# Nanobody variants against a Sphingomonas lipoprotein-sorting protein

An arginine projecting from a β-strand, beside a hydrophobic pocket, marked the site studied on the outer membrane lipoprotein-sorting protein of Sphingomonas. All structures and changes in binding described here were computed, and none was measured.

Target sequence: MGGTIAIAALPQAIGAAGRGGDAVARAMIAAGGRDRLARVRVLTWSGMARMMLGKTPVDLHVECRIEPFARSRSDSWLVSETRSAARTVMIERDTAFLVQDGAQTTLAAAQARFERQRLGAFAYLLLAPAFVSTAGYNRLNAARDGYPPIALTLDRDGRIAAADYVLTAPEPGAPAIRQHFSFAGSVNAQGVRFPRVTTMLQDGRPSLRLTITDFSVELSPA

Starting nanobody: EVQLVESGGGVVQPGRSLRLSCAASGFTFSKYDMHWVRQAPGKGLEWIGNIRTSGRTSYNPSLKSLVTISRDDSTNTLYLQMNSLRAEDTAIYYCARDNDGPPILGKIFLDYWGKGTLVTVSS

The predicted pose of the binder on its target:
């Protein structure tokens, strides 16, 4: 059992293994590139949301402006009404206001936090404003302080095809609210790709179909 | 405890009018938009319309000419006036409370429902 000094250090593997996940890179490229996505200051869209009340579709015009993970405004009104009937929700951190029919109401803090976190799903689709890690070949986790984490599933082209998001209900002691999103098609503005159609199941039940007809972004300077 | 209790149902002849009431308790009624929904025998739920805290109303386009929704915040009561009733208007009629969520991320925005009142339109 003599001393042996002959073992050379094994060469360290060189390659993409140190990049921390091909799924993250593929998703960022498909959505518009990490640097561009990090520069998105404002997302703006309009379109139509179909919500289901039993078998009766309730169709709404929607307009939404999101400063990712900061503040948002949404306006919605029945397609059978005019924009003067819009319900407006404005959210900044833990404060939210409801405006309709010329009156402004402050939402309770728990409700405001819930609404902010609910809209966070759209900010997560930009990836770069969040901390994103691989969870598998076509799976990502994304996290942002003050928001629930989100699980993302990619299609073969690296586009986000699905998301799973679990929200704490605003009522104390109420069950968690489980949302499953499916995404299809795309809209594009300034090199940023975003899904054209979003469908959502809530606790396994069909809840929403959103179709975007107009999409724009505002980029901060490079 | 949030409670919504419908009343005013019963048997009515075709062509007549009927007014349903919904008594609300356990919450500040004047701060919530309210809805009417119906379910005919063997059919799915059909949204009738809503009334906002401002008094603004919106209706299912297929029912718009037949119904009127009103509210009295001093008595915590929601009303549904139905005119020119037909056999196809036979249904259980429910009132429901709007939960004020943003619609683009959707949840069913009617969080509390009454037990319903039956309206039967027959000769």
């Amino acid at each position: 059992m003599g001393g042996t000094i002959a073992i050379a250090a094994l060469p360290q593997a060189i390659g993409a293994a140190g990049r921390g996940g091909d799924a993250v890179a593929r998703a960022m490229i498909a959505a518009g590139g990490r640097d561009r996505l990090a520069r998105v200051r404002v997302l703006t869209w309009s379109g139509m949301a179909r919500m289901m009340l039993g078998k009766t579709p309730v169709d709404l015009h929607v307009e939404c402006r999101i400063e990712p993970f900061a503040r948002s405004r949404s306006d919605s009104w029945l397609v059978s009404e005019t924009r003067s009937a819009a319900r407006t929700v404005m959210i900044e951190r833990d404060t939210a206001f409801l405006v309709q029919d010329g009156a402004q109401t402050t939402l309770a803090a728990a409700q405001a936090r819930f609404e902010r976190q609910r809209l966070g799903a759209f900010a997560y689709l930009l990836l770069a404003p969040a901390f994103v890690s691989t969870a598998g070949y076509n799976r990502l986790n994304a996290a942002r302080d003050g928001y629930p984490p989100i699980a993302l599933t990619l299609d073969r082209d690296g586009r986000i095809a699905a998301a799973d998001y679990v929200l704490t209900a605003p009522e104390p002691g109420a069950p968690a609210i489980r949302q499953h999103f499916s995404f299809a098609g795309s809209v594009n503005a300034q090199g940023v790709r975003f899904p054209r159609v979003t469908t959502m199941l809530q606790d396994g039940r069909p809840s929403l179909r959103l179709t975007i007809t107009d999409f724009s972004v505002e980029l901060s300077p490079a | 405890e949030v409670q919504l209790v419908e009343s005013g149902g019963g048997v009515v002849q075709p062509g007549r009018s009927l007014r349903l009431s919904c008594a609300a308790s356990g919450f500040t009624f004047s701060k919530y938009d309210m809805h009417w929904v119906r379910q005919a025998p063997g059919k799915g739920l059909e949204w009738i319309g809503n009334i906002r805290t401002s008094g603004r109303t919106s209706y299912n386009p297929s029912l718009k000419s037949l119904v009127t929704i009103s509210r009295d915040d001093s008595t915590n009561t929601l009303y549904l006036q139905m005119n020119s009733l037909r056999a196809e208007d036979t249904a259980i009629y429910y009132c429901a409370r709007d939960n004020d969520g943003p619609p683009i991320l959707g949840k069913i925005f009617l969080d509390y429902w009454g037990k319903g009142t039956l309206v039967t339109v027959s000769s």

Residues were numbered sequentially along each chain, without an antibody numbering scheme. In the starting design, that arginine, target R87, formed salt bridges with binder D33, D98 and D100. The tip of CDR3 reached the pocket around target W45, V62 and L119, while R52 and R56 of CDR2 paired with target D101. Each variant was built from and compared with the working design, the best one up to that point.

## The charged rim and the flanks of CDR3

R56N in CDR2 with K107R in CDR3 was predicted to diminish binding greatly. Binder R56 had bridged to target D101 and rested against A85, while binder K107 lay near the like charge of target R118. The replacements removed an attractive charge and kept a repulsive one, a plausible cause, although the variant could not be placed reliably on the target.

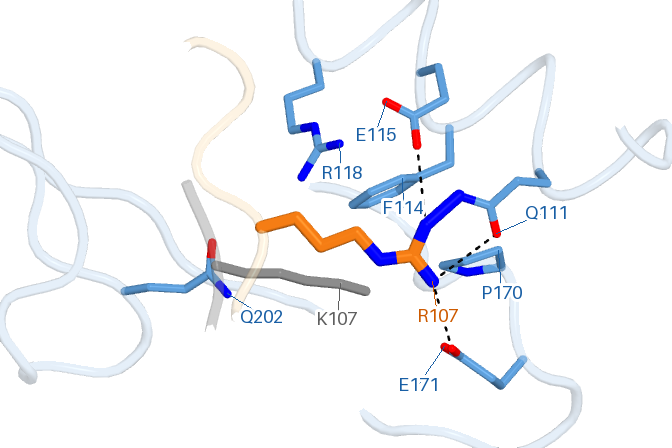
K107R is shown near target F114, E115 and R118, with the old side chain gray, the new one orange and target residues blue. In every panel, a dashed line is a polar contact in that particular model; only those that persist from model to model count as bonds in the text.

D33H in CDR1 with P103L in CDR3 was far inferior by the score. Binder D33 had paired with target R87 and hydrogen-bonded to Q100, and binder P103 had lain against target L60 and S76. No dependable complex emerged, so the loss of the acid and of proline's rigidity both remained possible explanations.

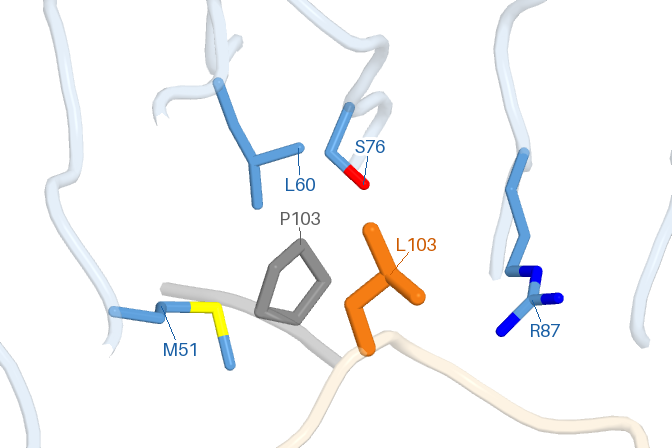
P103L is shown with target M51, L60, S76 and R87.

For D33Y, R52Y, P103L and F109I together, the predicted effect was strongly negative. The variant gave up the binder charges facing target R87 and D101, along with the proline and the phenyl ring that had met target M51 and V58. Its binding geometry was too uncertain to show what the new side chains did.

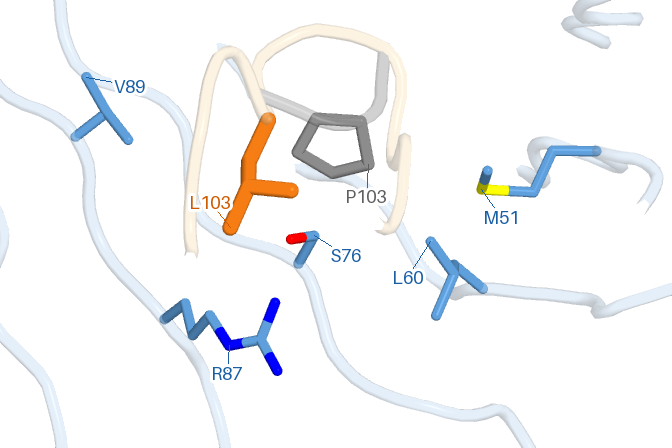
P103L is shown among target M51, L60, S76, R87 and V89.

Predicted binding was also sharply reduced by R56K with K107T. Threonine removed the positive charge near target R118, and lysine retained the one facing target D101, yet no reliable arrangement was found. Arginine's reach and hydrogen bonding may have mattered at binder position 56, but the two replacements were not separated.

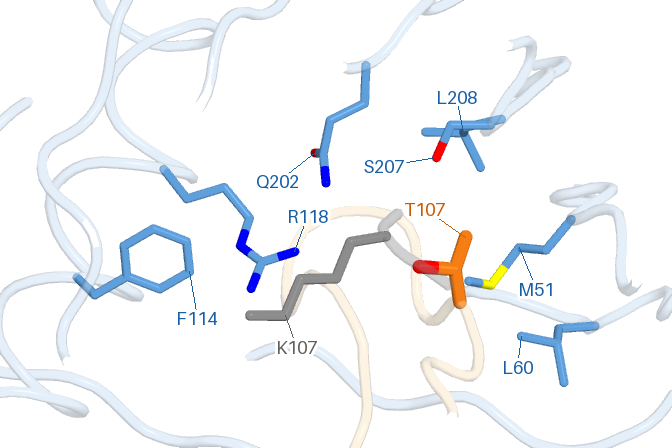
K107T is shown near target R118, Q202 and S207, with the variant laid onto the earlier design's pose.

## The pocket and its margins

I104W with I108N, both in CDR3, was predicted to boost binding greatly, and this variant became the working design. Binder I104 had touched target W45 and V62. Tryptophan kept those contacts, reached L119, F122 and L208, and hydrogen-bonded to S74. Binder I108 had only grazed target S207, whereas asparagine lay against F114 and hydrogen-bonded to Q202. Fuller occupation of the pocket and a polar bond at its margin probably outweighed lost contacts with target T56 and S76.

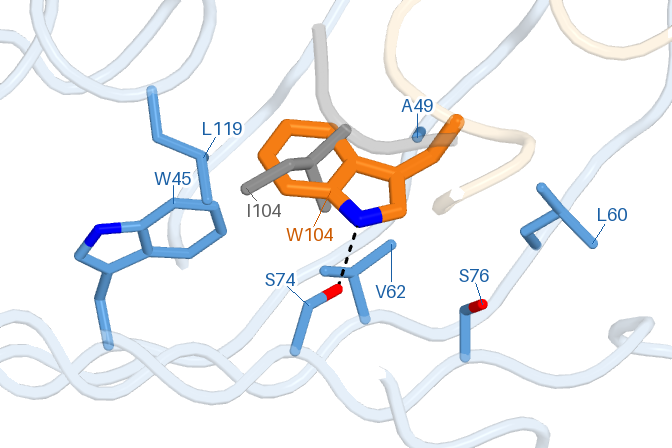
I104W is shown among target W45, V62, S74 and L119.

The combination of S54E, D100L, K107D and D111Y was superior by the score and was carried forward. Binder E54 lost serine's hydrogen bond to target D101 but extended to A103. Binder L100 met target L98 and L107, as the aspartate had. Binder D107 formed a salt bridge with target R205 where lysine had made little contact, and binder Y111 rested on target E171 and A174, ending a repulsion with E171. Better charge matching may have contributed.

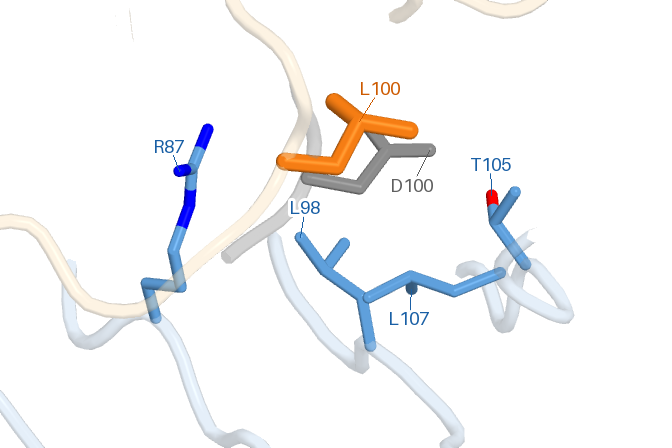
D100L is shown beside target R87, L98, T105 and L107.

## The strand face around target R87

D33N, R52Q, N99S and L100G together were predicted to impair binding severely. Binder N33 lost the salt bridge to target R87, and binder Q52 lost the one to target D101, making only a hydrogen bond to the backbone of Q100. Binder S99 no longer bonded to target E171, and glycine largely withdrew from the target leucines. The broken salt bridges were the likeliest cause.

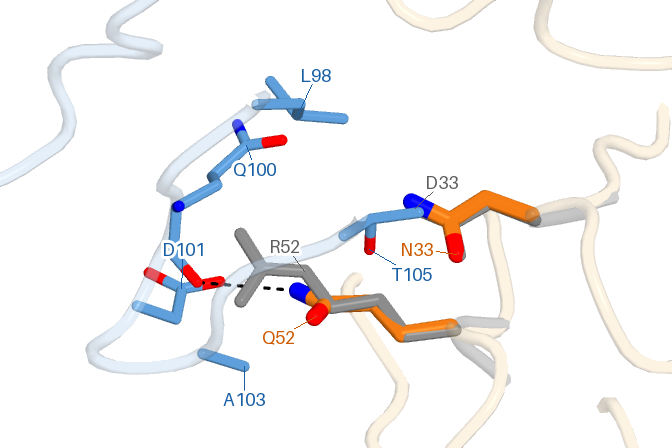
R52Q and D33N are shown near target L98, Q100 and D101, with the old binder laid onto the new pose.

A variant carrying D33Y, E54N, P103M and Y112H was far inferior by the score. Binder Y33 lay against target R87 and L98 and still hydrogen-bonded to Q100, but offered no negative charge. Binder N54 and H112 gained hydrogen bonds to target D101 and E171, respectively, and methionine kept proline's contact with target L60. These additions apparently could not offset the missing salt bridge and reduced contact by the CDR2 arginines.

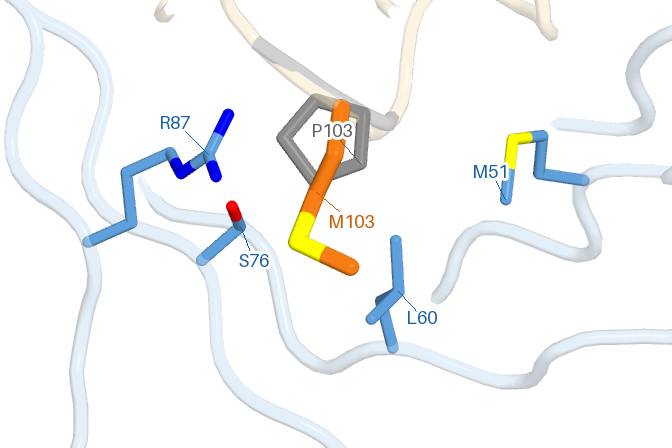
P103M is shown with target M51, L60, S76 and R87.

With D33S, W104Y, F109Y and Y111K, predicted binding was again greatly reduced. Serine abandoned the pairing with target R87, and binder Y104 lost contact with target W45 and F122 as well as the hydrogen bond to S74. Binder Y109 stayed on target M51, and binder K111 gained a salt bridge to target E171. That peripheral pair seemed a poor substitute for the central contacts.

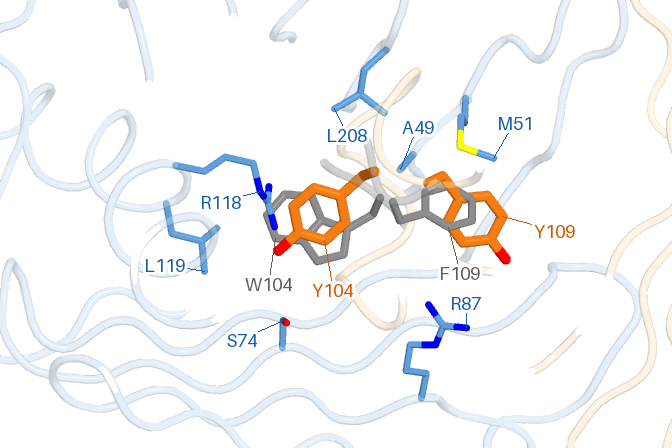
W104Y and F109Y are shown with target M51, S74, R118, L119 and L208.

## The outer edges of the site

S58F with D107F left predicted binding essentially unchanged, and the working design was retained. Binder F58 traded a hydrogen bond to target E81 for packing against L78, E81 and A85. Binder F107 traded the salt bridge with target R205 for the hydrophobic patch of M51, M52, L53 and V58. The new nonpolar contacts may have roughly balanced the lost polar ones.

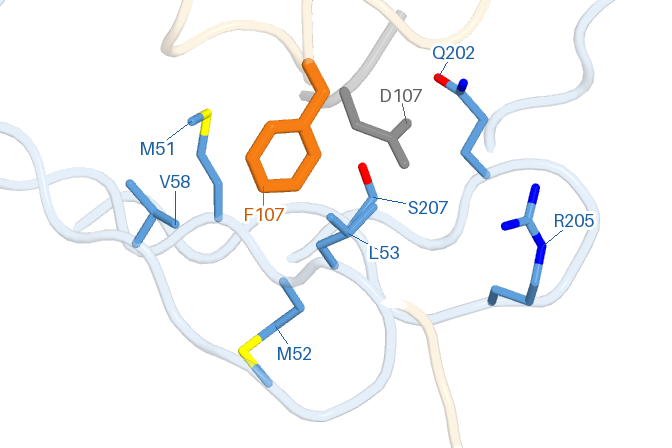
D107F is shown near target M51, M52, L53, V58 and R205.

The predicted effect of N108D with Y111D was about neutral, and the pair was not adopted. Binder D108 formed a salt bridge with target R118 in place of asparagine's hydrogen bonds to R118 and Q202 and its contact with F114. Binder D111 gave up tyrosine's packing and brought a like charge close to target E171. The changes could have cancelled, or each could have mattered little.

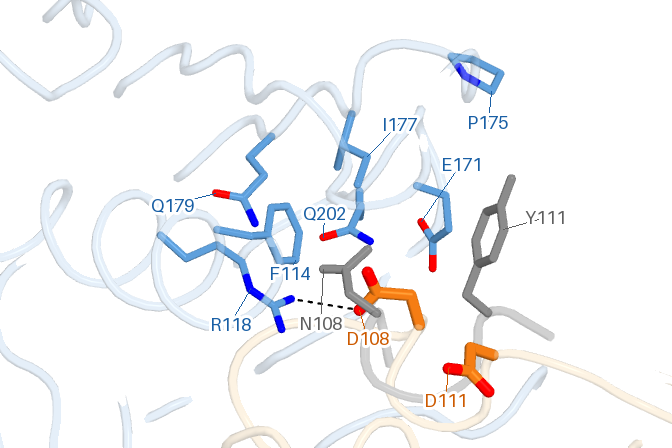
N108D and Y111D are shown with target F114, R118, E171 and Q202.

## The path of CDR3 between strands and helix

D33N with G101Y was predicted to diminish binding markedly. Binder N33 kept the hydrogen bond to target Q100 but lost the salt bridge to R87. Binder Y101 preserved glycine's backbone bond to target R87 and added packing on Q111 and E115 in the target helix. Because asparagine closely matches aspartate in shape, the result pointed to the charge at position 33, though a cost from replacing the flexible glycine was not excluded.

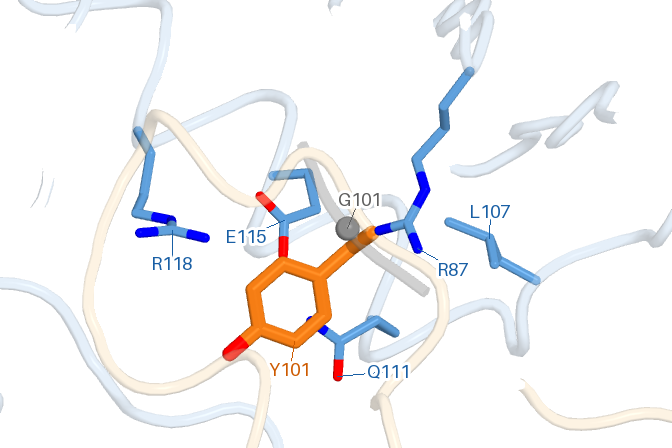
G101Y is shown beside target R87, Q111 and E115.

L100F with P102K had a large negative predicted effect. Phenylalanine met target L98 and L107 as leucine had. Binder P102 had rested on target V89 and E115, and lysine kept V89 while adding a salt bridge to E115, backbone hydrogen bonds and further packing. The contacts did not explain the loss, although proline may have helped to hold the loop's shape.

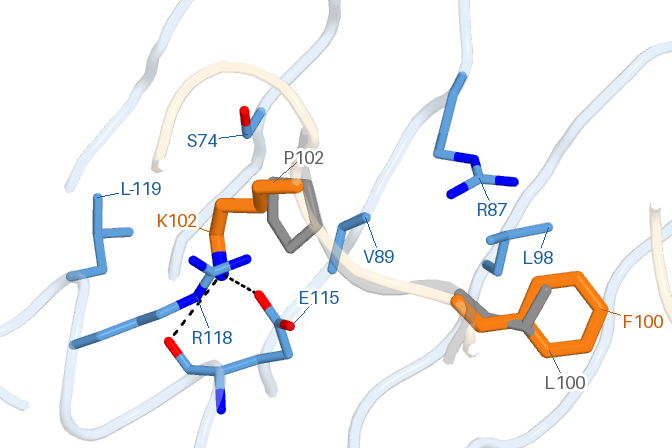
P102K and L100F are shown among target V89, L98, E115 and R118.

R56Q, T57R, W104L and N108S were together far inferior by the score. Binder T57 had scarcely reached the target, but the other replacements removed the partner of target D101, the ring in the pocket and the amide bonded to target R118 and Q202. Without a trustworthy model of the complex, no single cause could be assigned.

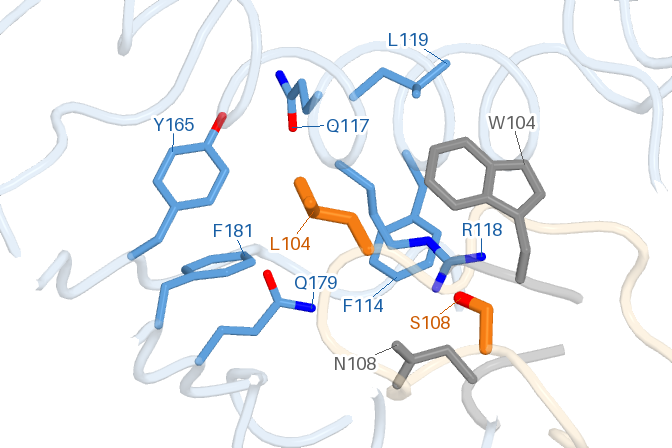
W104L and N108S are shown near target F114, R118 and L119, with the variant laid onto the earlier design's pose.

After E54K with W104H, predicted binding was about the same, so the working design stood. Binder K54 kept contact with target D101 but not A103. Binder H104 still met target W45 and V62 but lost C64, S74, L119 and F122. Elsewhere, binder F109 gained contact with target L53, and binder Y111 with target F114 and I177. A smaller ring was thus tolerated here, perhaps helped by those contacts or by the positive charge near target D101.

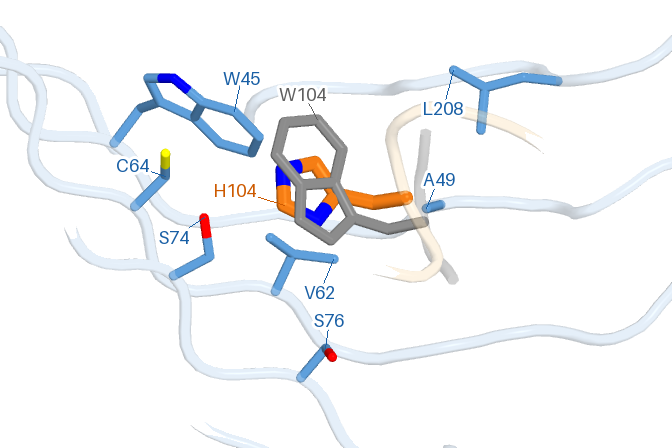
W104H is shown among target W45, V62, C64 and S74.

D98R with G106I was predicted to impair binding heavily. Binder D98 had paired with target R87, and binder G106 had passed lightly by target M51, R118 and S207. The variant had no well-defined placement. Charge reversal beside target R87 was a plausible cause, as was a branched side chain where the loop may have needed glycine.

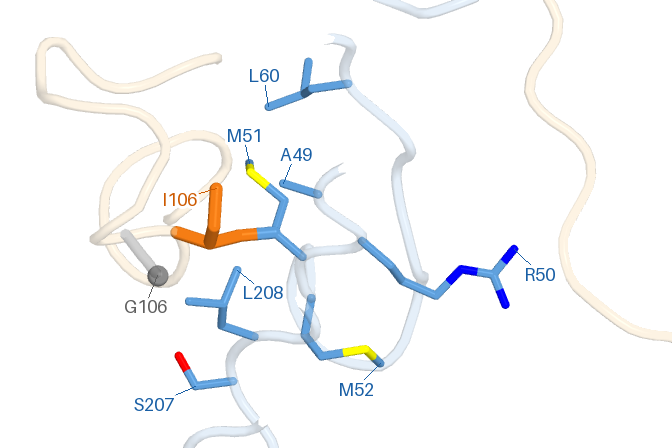
G106I is shown near target M51, L60, S207 and L208.

L100G with Y111D was predicted to improve binding, and the variant became the working design. Glycine only brushed target L98 and L107, against which leucine had packed, and aspartate exchanged tyrosine's packing for a like charge near target E171. These contacts did not account for the gain. Glycine may have let CDR3 settle more easily around target R87, but its effect was not isolated. The result also suggested that the earlier variant containing L100G had suffered from its other replacements.

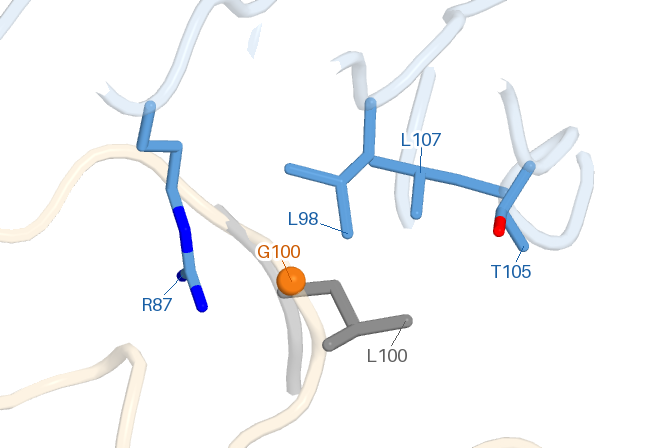
L100G is shown with target R87, L98, T105 and L107.

## The interface as a whole

This design was the best overall, far superior to the start by the score, and its interface was predicted with confidence. It carried S54E, D100G, I104W, K107D and I108N, with position 111 back at its original aspartate.

Final nanobody: EVQLVESGGGVVQPGRSLRLSCAASGFTFSKYDMHWVRQAPGKGLEWIGNIRTEGRTSYNPSLKSLVTISRDDSTNTLYLQMNSLRAEDTAIYYCARDNGGPPWLGDNFLDYWGKGTLVTVSS

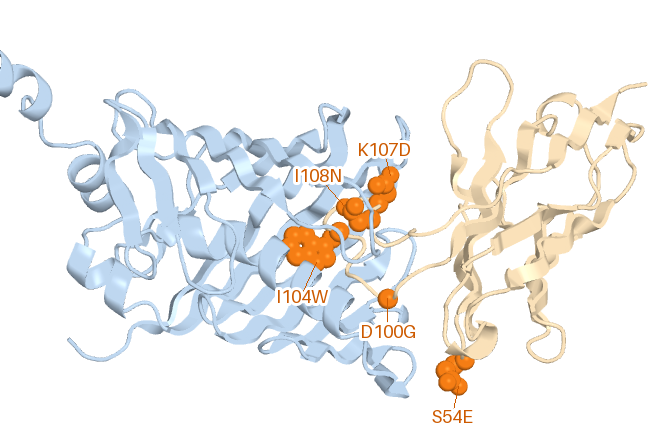
The final complex is shown with the target pale blue, the binder pale orange and side chains that differ from the start as orange spheres.

Because replacements always came in groups, preferences at single positions remained inferences. The predictions favored aspartates at binder positions 33 and 98 facing target R87, and arginines at 52 and 56 facing target D101. They favored an aromatic ring at binder position 104 reaching target W45 and V62, with tryptophan making the fullest contact and histidine tolerated in one combination. A polar side chain at 108 suited target R118, while binder F109 and framework W47 and W113 covered target M51 and L53.

Binder positions 54, 58, 107 and 111 accepted varied chemistry, and position 100 needed no side chain. The predictions argued against replacing binder D33, since every variant that did so fared far worse, and, on fewer examples, against altering D98, the CDR2 arginines or the prolines and glycines at 101–103 and 106. Overall, they favored a binder that filled the pocket while keeping its salt bridges to target R87 and D101.